Designing a minibinder for a bacterial polymerase nucleotidyl transferase domain-containing protein

Target sequence: MKYTTKNWIDTANYDIKTAVAETRQTIKSIIRKYICNLASLGISIQKVILFGSYANGTFTKDSDIDIAVISNEFEKMRLWDKAKYLGRAARGIPYPIEAIGVSPSEFEKSRQGTLIDEVKRNGIEIQI

Starting binder sequence: MPYLKMNDKALEKAVKELAKTNKLGREIYEKAKKFAEYMGTDNLAEMLREEIVKVQYQTENEEEFENFIKLLTKKVKEYEKLQ

In silico complex, binder last:
Amino acid sequence: MKYTTKNWIDTANYDIKTAVAETRQTIKSIIRKYICNLASLGISIQKVILFGSYANGTFTKDSDIDIAVISNEFEKMRLWDKAKYLGRAARGIPYPIEAIGVSPSEFEKSRQGTLIDEVKRNGIEIQI
Amino acid sequence: MPYLKMNDKALEKAVKELAKTNKLGREIYEKAKKFAEYMGTDNLAEMLREEIVKVQYQTENEEEFENFIKLLTKKVKEYEKLQ
């Protein structure tokens, strides 16, 4: 049996693809746990969208998991109350989640050039 | 939650300075700056307040957080007196 440079390259590419797929599976599991925590606090989530470095594949070991969480409960909530629930839901999760809380009205009415518009255009919806 | 009522510029300067020597201050400052840049906003103080609130309710090390708040409060008072 003879080894060639092509065999090593193909093996390396396969290992990288497998590692990325496992990272994505782990990220989804973490996000779903976070969503469950929000639900237990009374914040039912209608949609969750991954954005930032984990969505575009530029993440590093130190990157946050950036998500937008859309909930009817946020329609009449003050900014600080949203931050409270988003922080509390992250307690006990061993990965750094940075969540933004968005009402369905804010999500539908987003304007070009805003973070919410970028989330809508370039984010990856996570099935919950 | 005294940081919600602190002067904007004093808060920004205080957290930036604390980021040099305090682990929690560094994490808060860097995350708030990231989101301010991402959102294209000059309102760093509001991003700092939001991040501090999240940390307050996420933390399992209450002593670390209370120490950060004590240092922050002292530094903000110093900057507010300078006008």

All structures and binding outcomes described here are computed predictions, not laboratory measurements.

The binder's Tyr38, in helix 2, rests against the target's Phe51 and Leu115. Does Tyr38→Leu weaken or strengthen the association?

Result: It is predicted to do neither, so the starting sequence remains the working design. Leu38 keeps the Leu115 contact, and binder Phe35 picks up Phe51, which may compensate for the lost ring. Binder Lys31 loses its salt bridge to target Glu98.

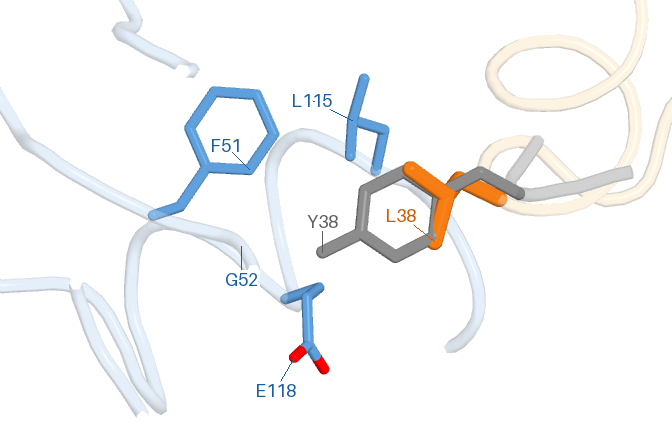
Tyr38→Leu near target Phe51 and Leu115, with the old side chain gray, the new one orange and target residues blue. Dashes in these pictures mark polar contacts in a single prediction; some don't hold up in repeat predictions, and the text doesn't count them.

In binder helix 3, Glu50 only grazes target Leu79, Trp80 and Ala83. Is Glu50→Tyr an upgrade over the working design?

Result: Yes, it is a large predicted upgrade, and it is carried forward. Tyr50 settles against Leu79 and Ala83. An aromatic ring probably suits this nonpolar helical surface much better than a carboxylate, outweighing the loss of contacts with target Leu86 and Arg91 elsewhere.

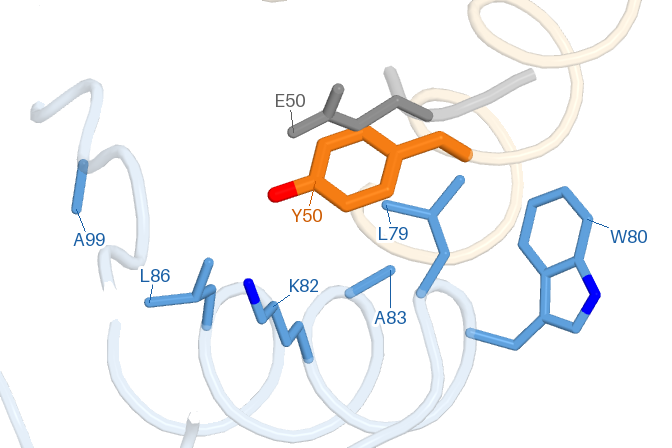
Glu50→Tyr beside target Leu79, Trp80 and Ala83.

The binder's loop residue Glu60 hydrogen-bonds to the backbone of target Gly92. Does binding get worse or better with Glu60→Tyr?

Result: Worse, according to the prediction, so Glu60 stays. Tyr60 lies against target Arg91, but the hydrogen bond is gone. This target loop may prefer an acidic partner to a bulky ring.

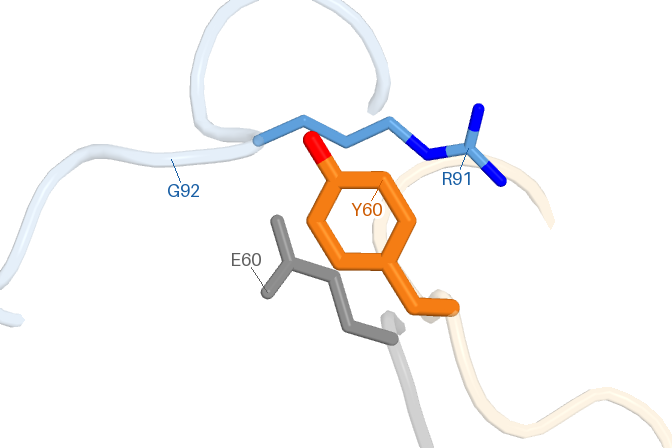
Glu60→Tyr beside target Arg91 and Gly92.

Tyr57, in binder helix 3, leans on target Lys84 and Arg88. After Tyr57→Gln, does the binder hold the target more or less avidly?

Result: Less avidly, the prediction suggests, and the change is dropped. Gln57 touches both residues and also target Gly87. A broad ring probably covers the hydrocarbon stems of lysine and arginine better than a flexible amide does.

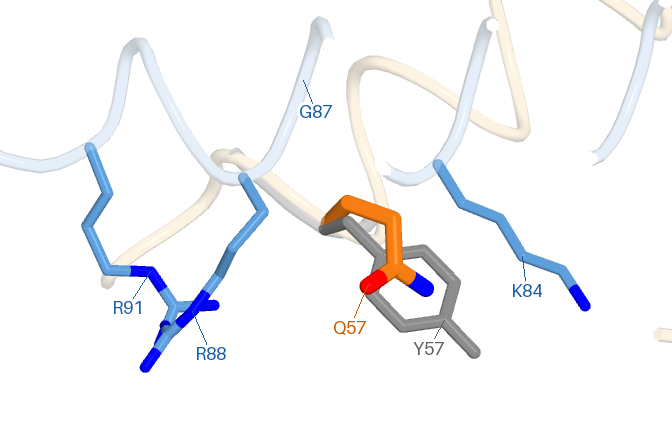
Tyr57→Gln among target Lys84, Gly87 and Arg88.

Binder Tyr38 now contacts target Leu115, while Arg49 in binder helix 3 lies against target Trp80. What is the likely effect of Tyr38→His + Arg49→Leu?

Result: A predicted loss in binding, so neither change is kept. Both contacts persist, His38 adds a backbone-to-backbone hydrogen bond with Leu115, and binder Glu46 reaches target Leu79. These contacts do not explain the loss, and this variant alone cannot assign it to either change.

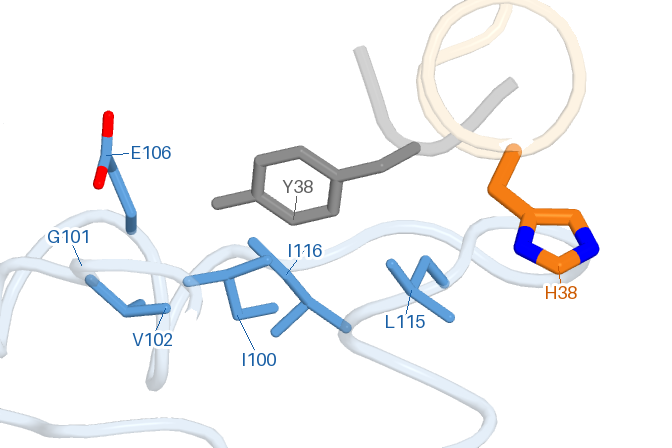
Tyr38→His near target Ile100, Leu115 and Ile116.

Met39, in binder helix 2, has no stable contact with the target, whereas binder Arg49 meets target Trp80. Does Met39→Phe + Arg49→Lys weaken or strengthen the association?

Result: Neither, as modelled, and the working design stands. Phe39 reaches target Leu115, Lys49 stays on Trp80, and binder Glu46 shifts from Trp80 to target Leu79. Lysine may stand in for arginine as a long, positive side chain beside the ring, though the two changes could also offset each other.

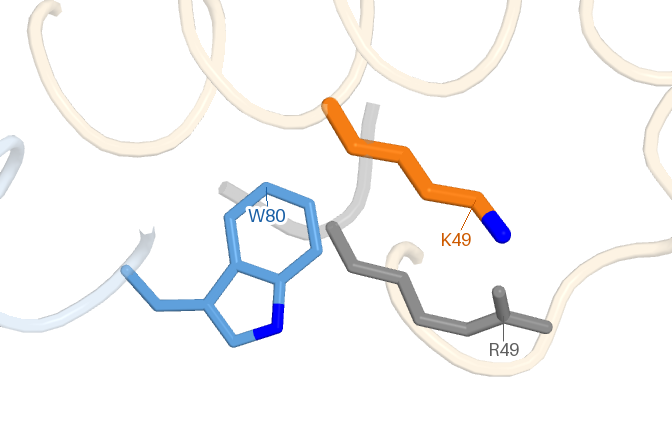
Arg49→Lys beside target Trp80.

In binder helix 3, Tyr50 covers target Leu79 and Ala83, and Val53 touches target Trp80, Ala83 and Lys84. Is Tyr50→Ile + Val53→Tyr an upgrade?

Result: No, it is a predicted downgrade and is set aside. Ile50 contacts Leu79 and Trp80, while Tyr53 contacts Trp80 and Lys84. Neither now sits on Ala83, which may indicate a poorer fit, but their effects cannot be separated.

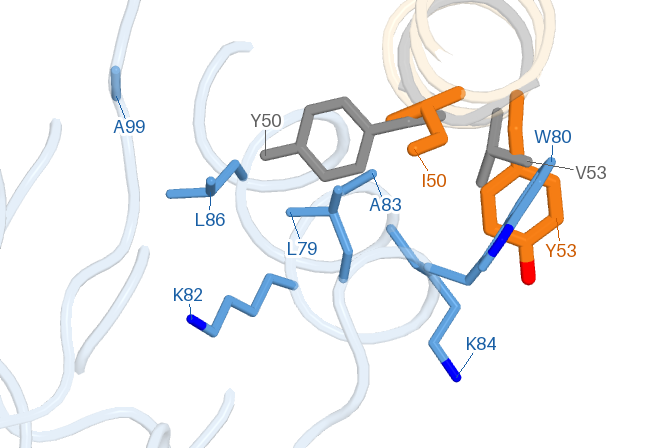
Tyr50→Ile + Val53→Tyr against target Leu79, Trp80, Ala83 and Lys84.

With Tyr50 in the binder, Tyr38 has target Leu115 as its partner. Does binding get worse or better with Tyr38→Leu in this setting?

Result: Most likely neither, by the prediction, so Tyr38 remains. Leu38 only brushes Leu115, suggesting that close packing here contributes little.

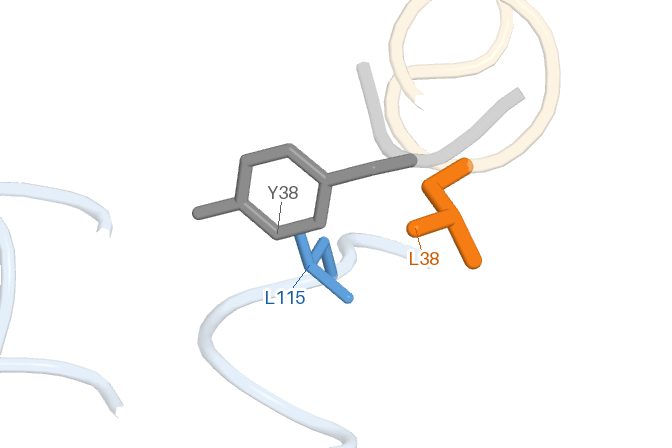
Tyr38→Leu near target Leu115, with the old binder overlaid on the new pose.

Tyr38→His, by itself, alters the same binder residue resting on target Leu115. Does this variant bind more or less avidly?

Result: Apparently neither; predicted binding looks unchanged, and the change is not adopted. His38 maintains the Leu115 contact. Since histidine alone is tolerated, the earlier loss with Tyr38→His + Arg49→Leu probably comes from Leu49 or from the combination.

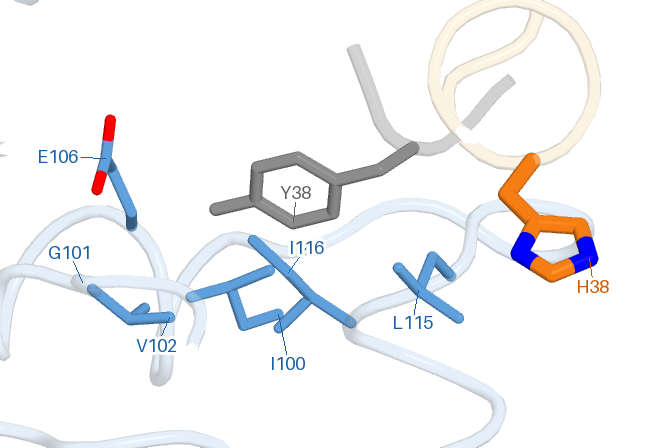
Tyr38→His with target Ile100, Val102 and Leu115.

Glu27, in binder helix 2, makes no lasting contact with the target. What is the likely effect of Glu27→Tyr?

Result: A predicted gain in binding, and Tyr27 joins the working design. It only skims target Glu98, while the backbone of binder Thr59 regains a hydrogen bond to target Arg91. That bond also appears in variants that bring no gain, so removing a negative charge near Glu98 may be the better explanation.

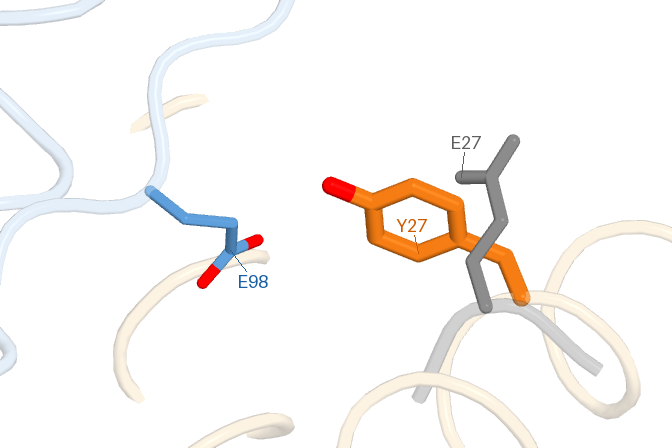
Glu27→Tyr near target Glu98.

Binder Glu60 now touches target Arg91 and Gly92 only lightly. Does Glu60→Ile weaken or strengthen the association?

Result: It weakens the modelled association, so Glu60 is retained. Ile60 makes only glancing contact with Arg91. The contacts reveal little, but both replacements tried here remove a negative charge near that arginine, which may be the cost.

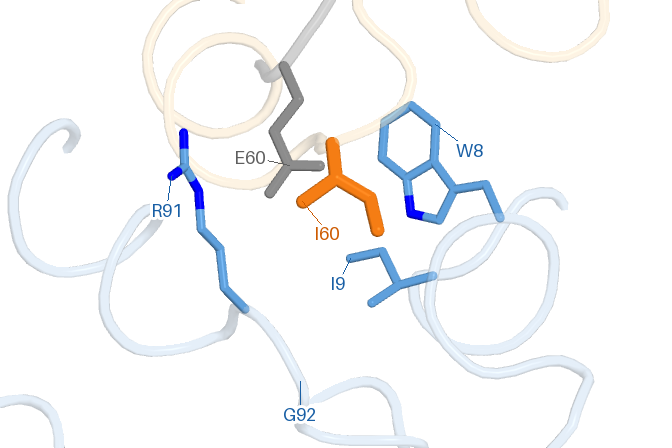
Glu60→Ile near target Arg91 and Gly92.

Binder Tyr38 currently contacts target Phe51 and Leu115, and Glu51 in binder helix 3 sits close to the like-charged target Glu98. Is Tyr38→Leu + Glu51→Tyr an upgrade?

Result: Yes, it is a predicted upgrade, and both changes are carried forward. Leu38 holds Leu115, and Tyr51 both rests against Glu98 and hydrogen-bonds to it, although binder Lys34 loses its salt bridges to target Asp64 and Asp66. Exchanging repulsion for a hydrogen bond is a plausible cause, since Leu38 is neutral in earlier designs, but Tyr51 is not tested alone.

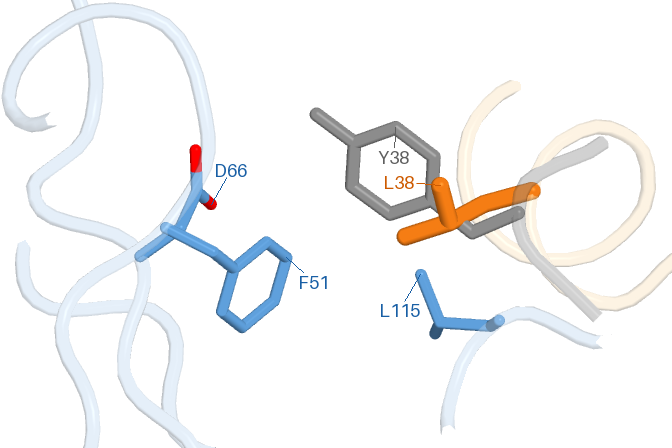
Tyr38→Leu near target Phe51, Asp66 and Leu115.

In binder helix 3, Met47 grazes target Leu79, and Tyr50 lies over Leu79 and Ala83. Does binding get worse or better with Met47→Ile + Tyr50→Asn?

Result: It is expected to get worse, and the pair is discarded. Ile47 has no consistent target contact, and Asn50 reaches only Leu79. Binder Lys54 trades its salt bridge with target Glu98 for a hydrogen bond to the backbone of target Ala99. Losing the ring over Ala83 may matter, though Ile47 could contribute.

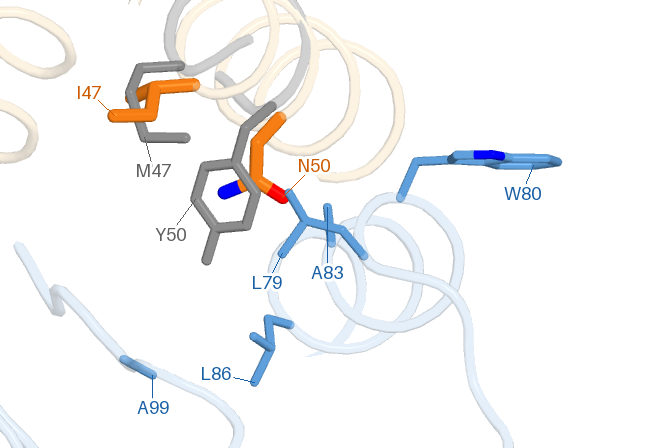
Met47→Ile + Tyr50→Asn beside target Leu79, Trp80 and Ala83.

Binder Tyr57 lies along target Lys84 and Arg88, and the binder's loop residue Thr59 just reaches target Arg91. After Tyr57→Ser + Thr59→Tyr, is binding more or less avid?

Result: Less avid, as computed, so the working design is unchanged. Ser57 touches target Lys84 and Gly87 and forms a backbone hydrogen bond to Arg91, but leaves Arg88. Tyr59 finds no stable partner, and binder Tyr51 stops packing against target Glu98. The lost packing may outweigh a new salt bridge from binder Glu60 to Arg91, though neither change is isolated.

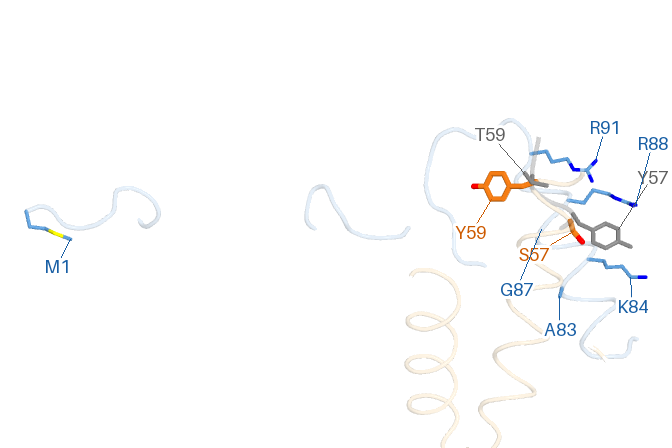
Tyr57→Ser + Thr59→Tyr near target Lys84, Gly87, Arg88 and Arg91.

Leu24, in binder helix 2, does not consistently touch the target. What is the likely effect of Leu24→Val?

Result: No real change in predicted binding, and Leu24 stays. Val24 does not engage the target either, which probably explains why this conservative swap matters so little.

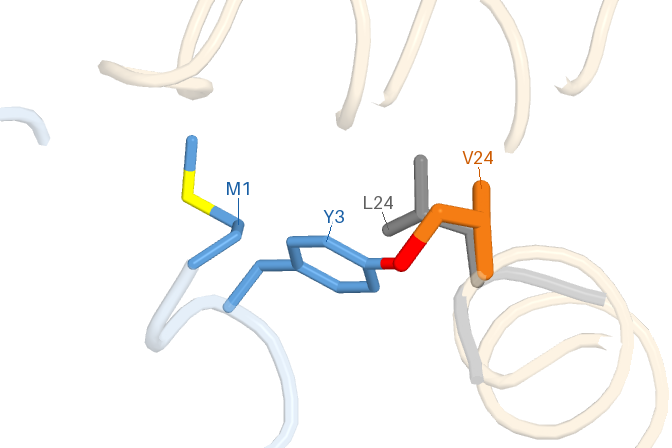
Leu24→Val with target Met1 and Tyr3.

The ring of binder Tyr57 rests on the target's positively charged Lys84 and Arg88. Does Tyr57→Asp weaken or strengthen the association?

Result: It is predicted to weaken it, and Tyr57 is kept. Asp57 touches both residues and adds a salt bridge and a backbone hydrogen bond to Arg88. Together with the glutamine and serine variants, this suggests that broad aromatic packing is worth more here than charge pairing.

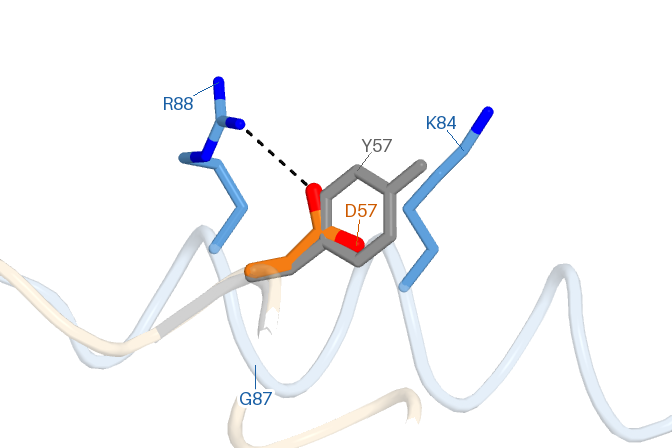
Tyr57→Asp beside target Lys84, Gly87 and Arg88.

Gln58, in binder helix 3, sits against target Gly87 and Ala90. Is Gln58→Met an upgrade?

Result: No, the prediction is a sideways move, so Gln58 remains. Met58 meets the same residues, suggesting that side-chain length matters more here than polarity.

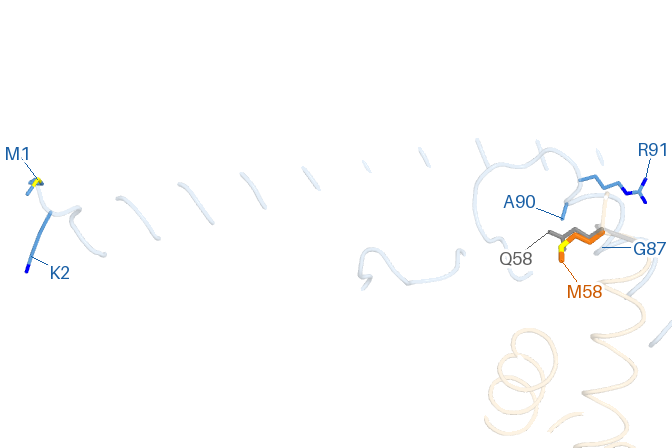
Gln58→Met beside target Gly87 and Ala90.

Binder Tyr50 covers target Leu79 and Ala83, while Val55 in the same binder helix has no regular target partner. Does binding get worse or better with Tyr50→Ser + Val55→Ile?

Result: Worse, in the prediction, and neither change is adopted. Ser50 retains only Leu79, and Ile55 still does not engage the target. Uncovering Ala83 is again a plausible cause, although every replacement of Tyr50 comes with a second change.

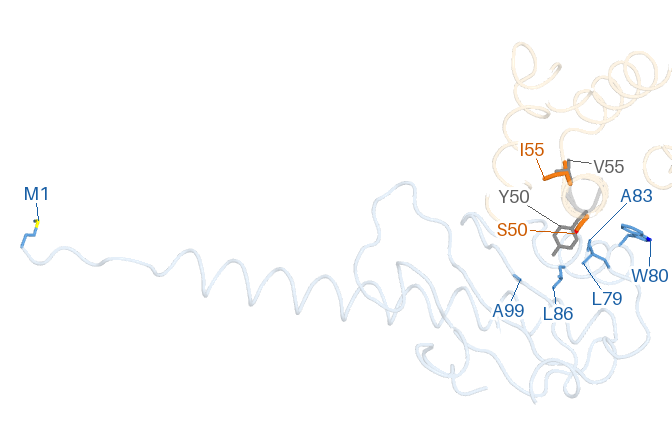
Tyr50→Ser + Val55→Ile with target Leu79, Trp80 and Ala83.

The best design overall carries Glu27→Tyr + Tyr38→Leu + Glu50→Tyr + Glu51→Tyr. It is predicted to bind far better than the starting design, and its interface is modelled with confidence.

Final binder sequence: MPYLKMNDKALEKAVKELAKTNKLGRYIYEKAKKFAELMGTDNLAEMLRYYIVKVQYQTENEEEFENFIKLLTKKVKEYEKLQ

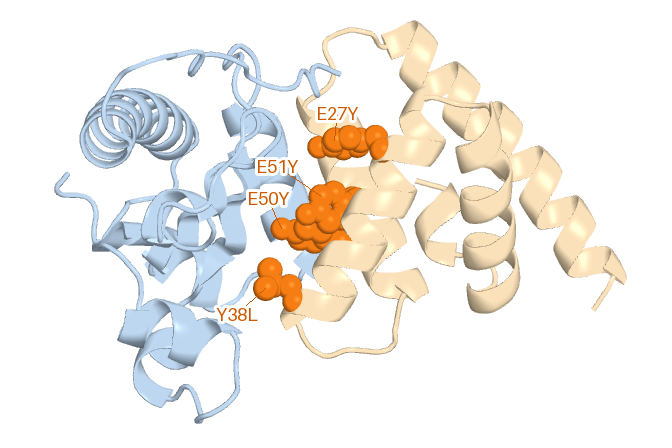
The whole final complex, with the target pale blue, the binder pale orange and side chains that differ from the start as orange spheres.

The predictions favor a binder whose helix 3 carries most of the interface, with aromatic rings at position 50, over target Leu79 and Ala83, and at position 57, along target Lys84 and Arg88. Between them, the compact binder Val53 fits against Ala83 and Lys84. A long, positive side chain appears to suit binder position 49 beside target Trp80. Around target Glu98, the favored binder residues are neutral or positive: tyrosines at 27 and 51, with Lys31 and Lys54 supplying salt bridges.

Binder Phe35 contacts target Ile100, while position 38 accepts tyrosine, leucine or histidine beside target Leu115, and position 58 accepts glutamine or methionine. In the binder, the predictions argue against glutamate facing Glu98 or the nonpolar Leu79 patch, against smaller side chains in place of Tyr50 or Tyr57, and against exchanging Glu60 for a hydrophobic or aromatic residue.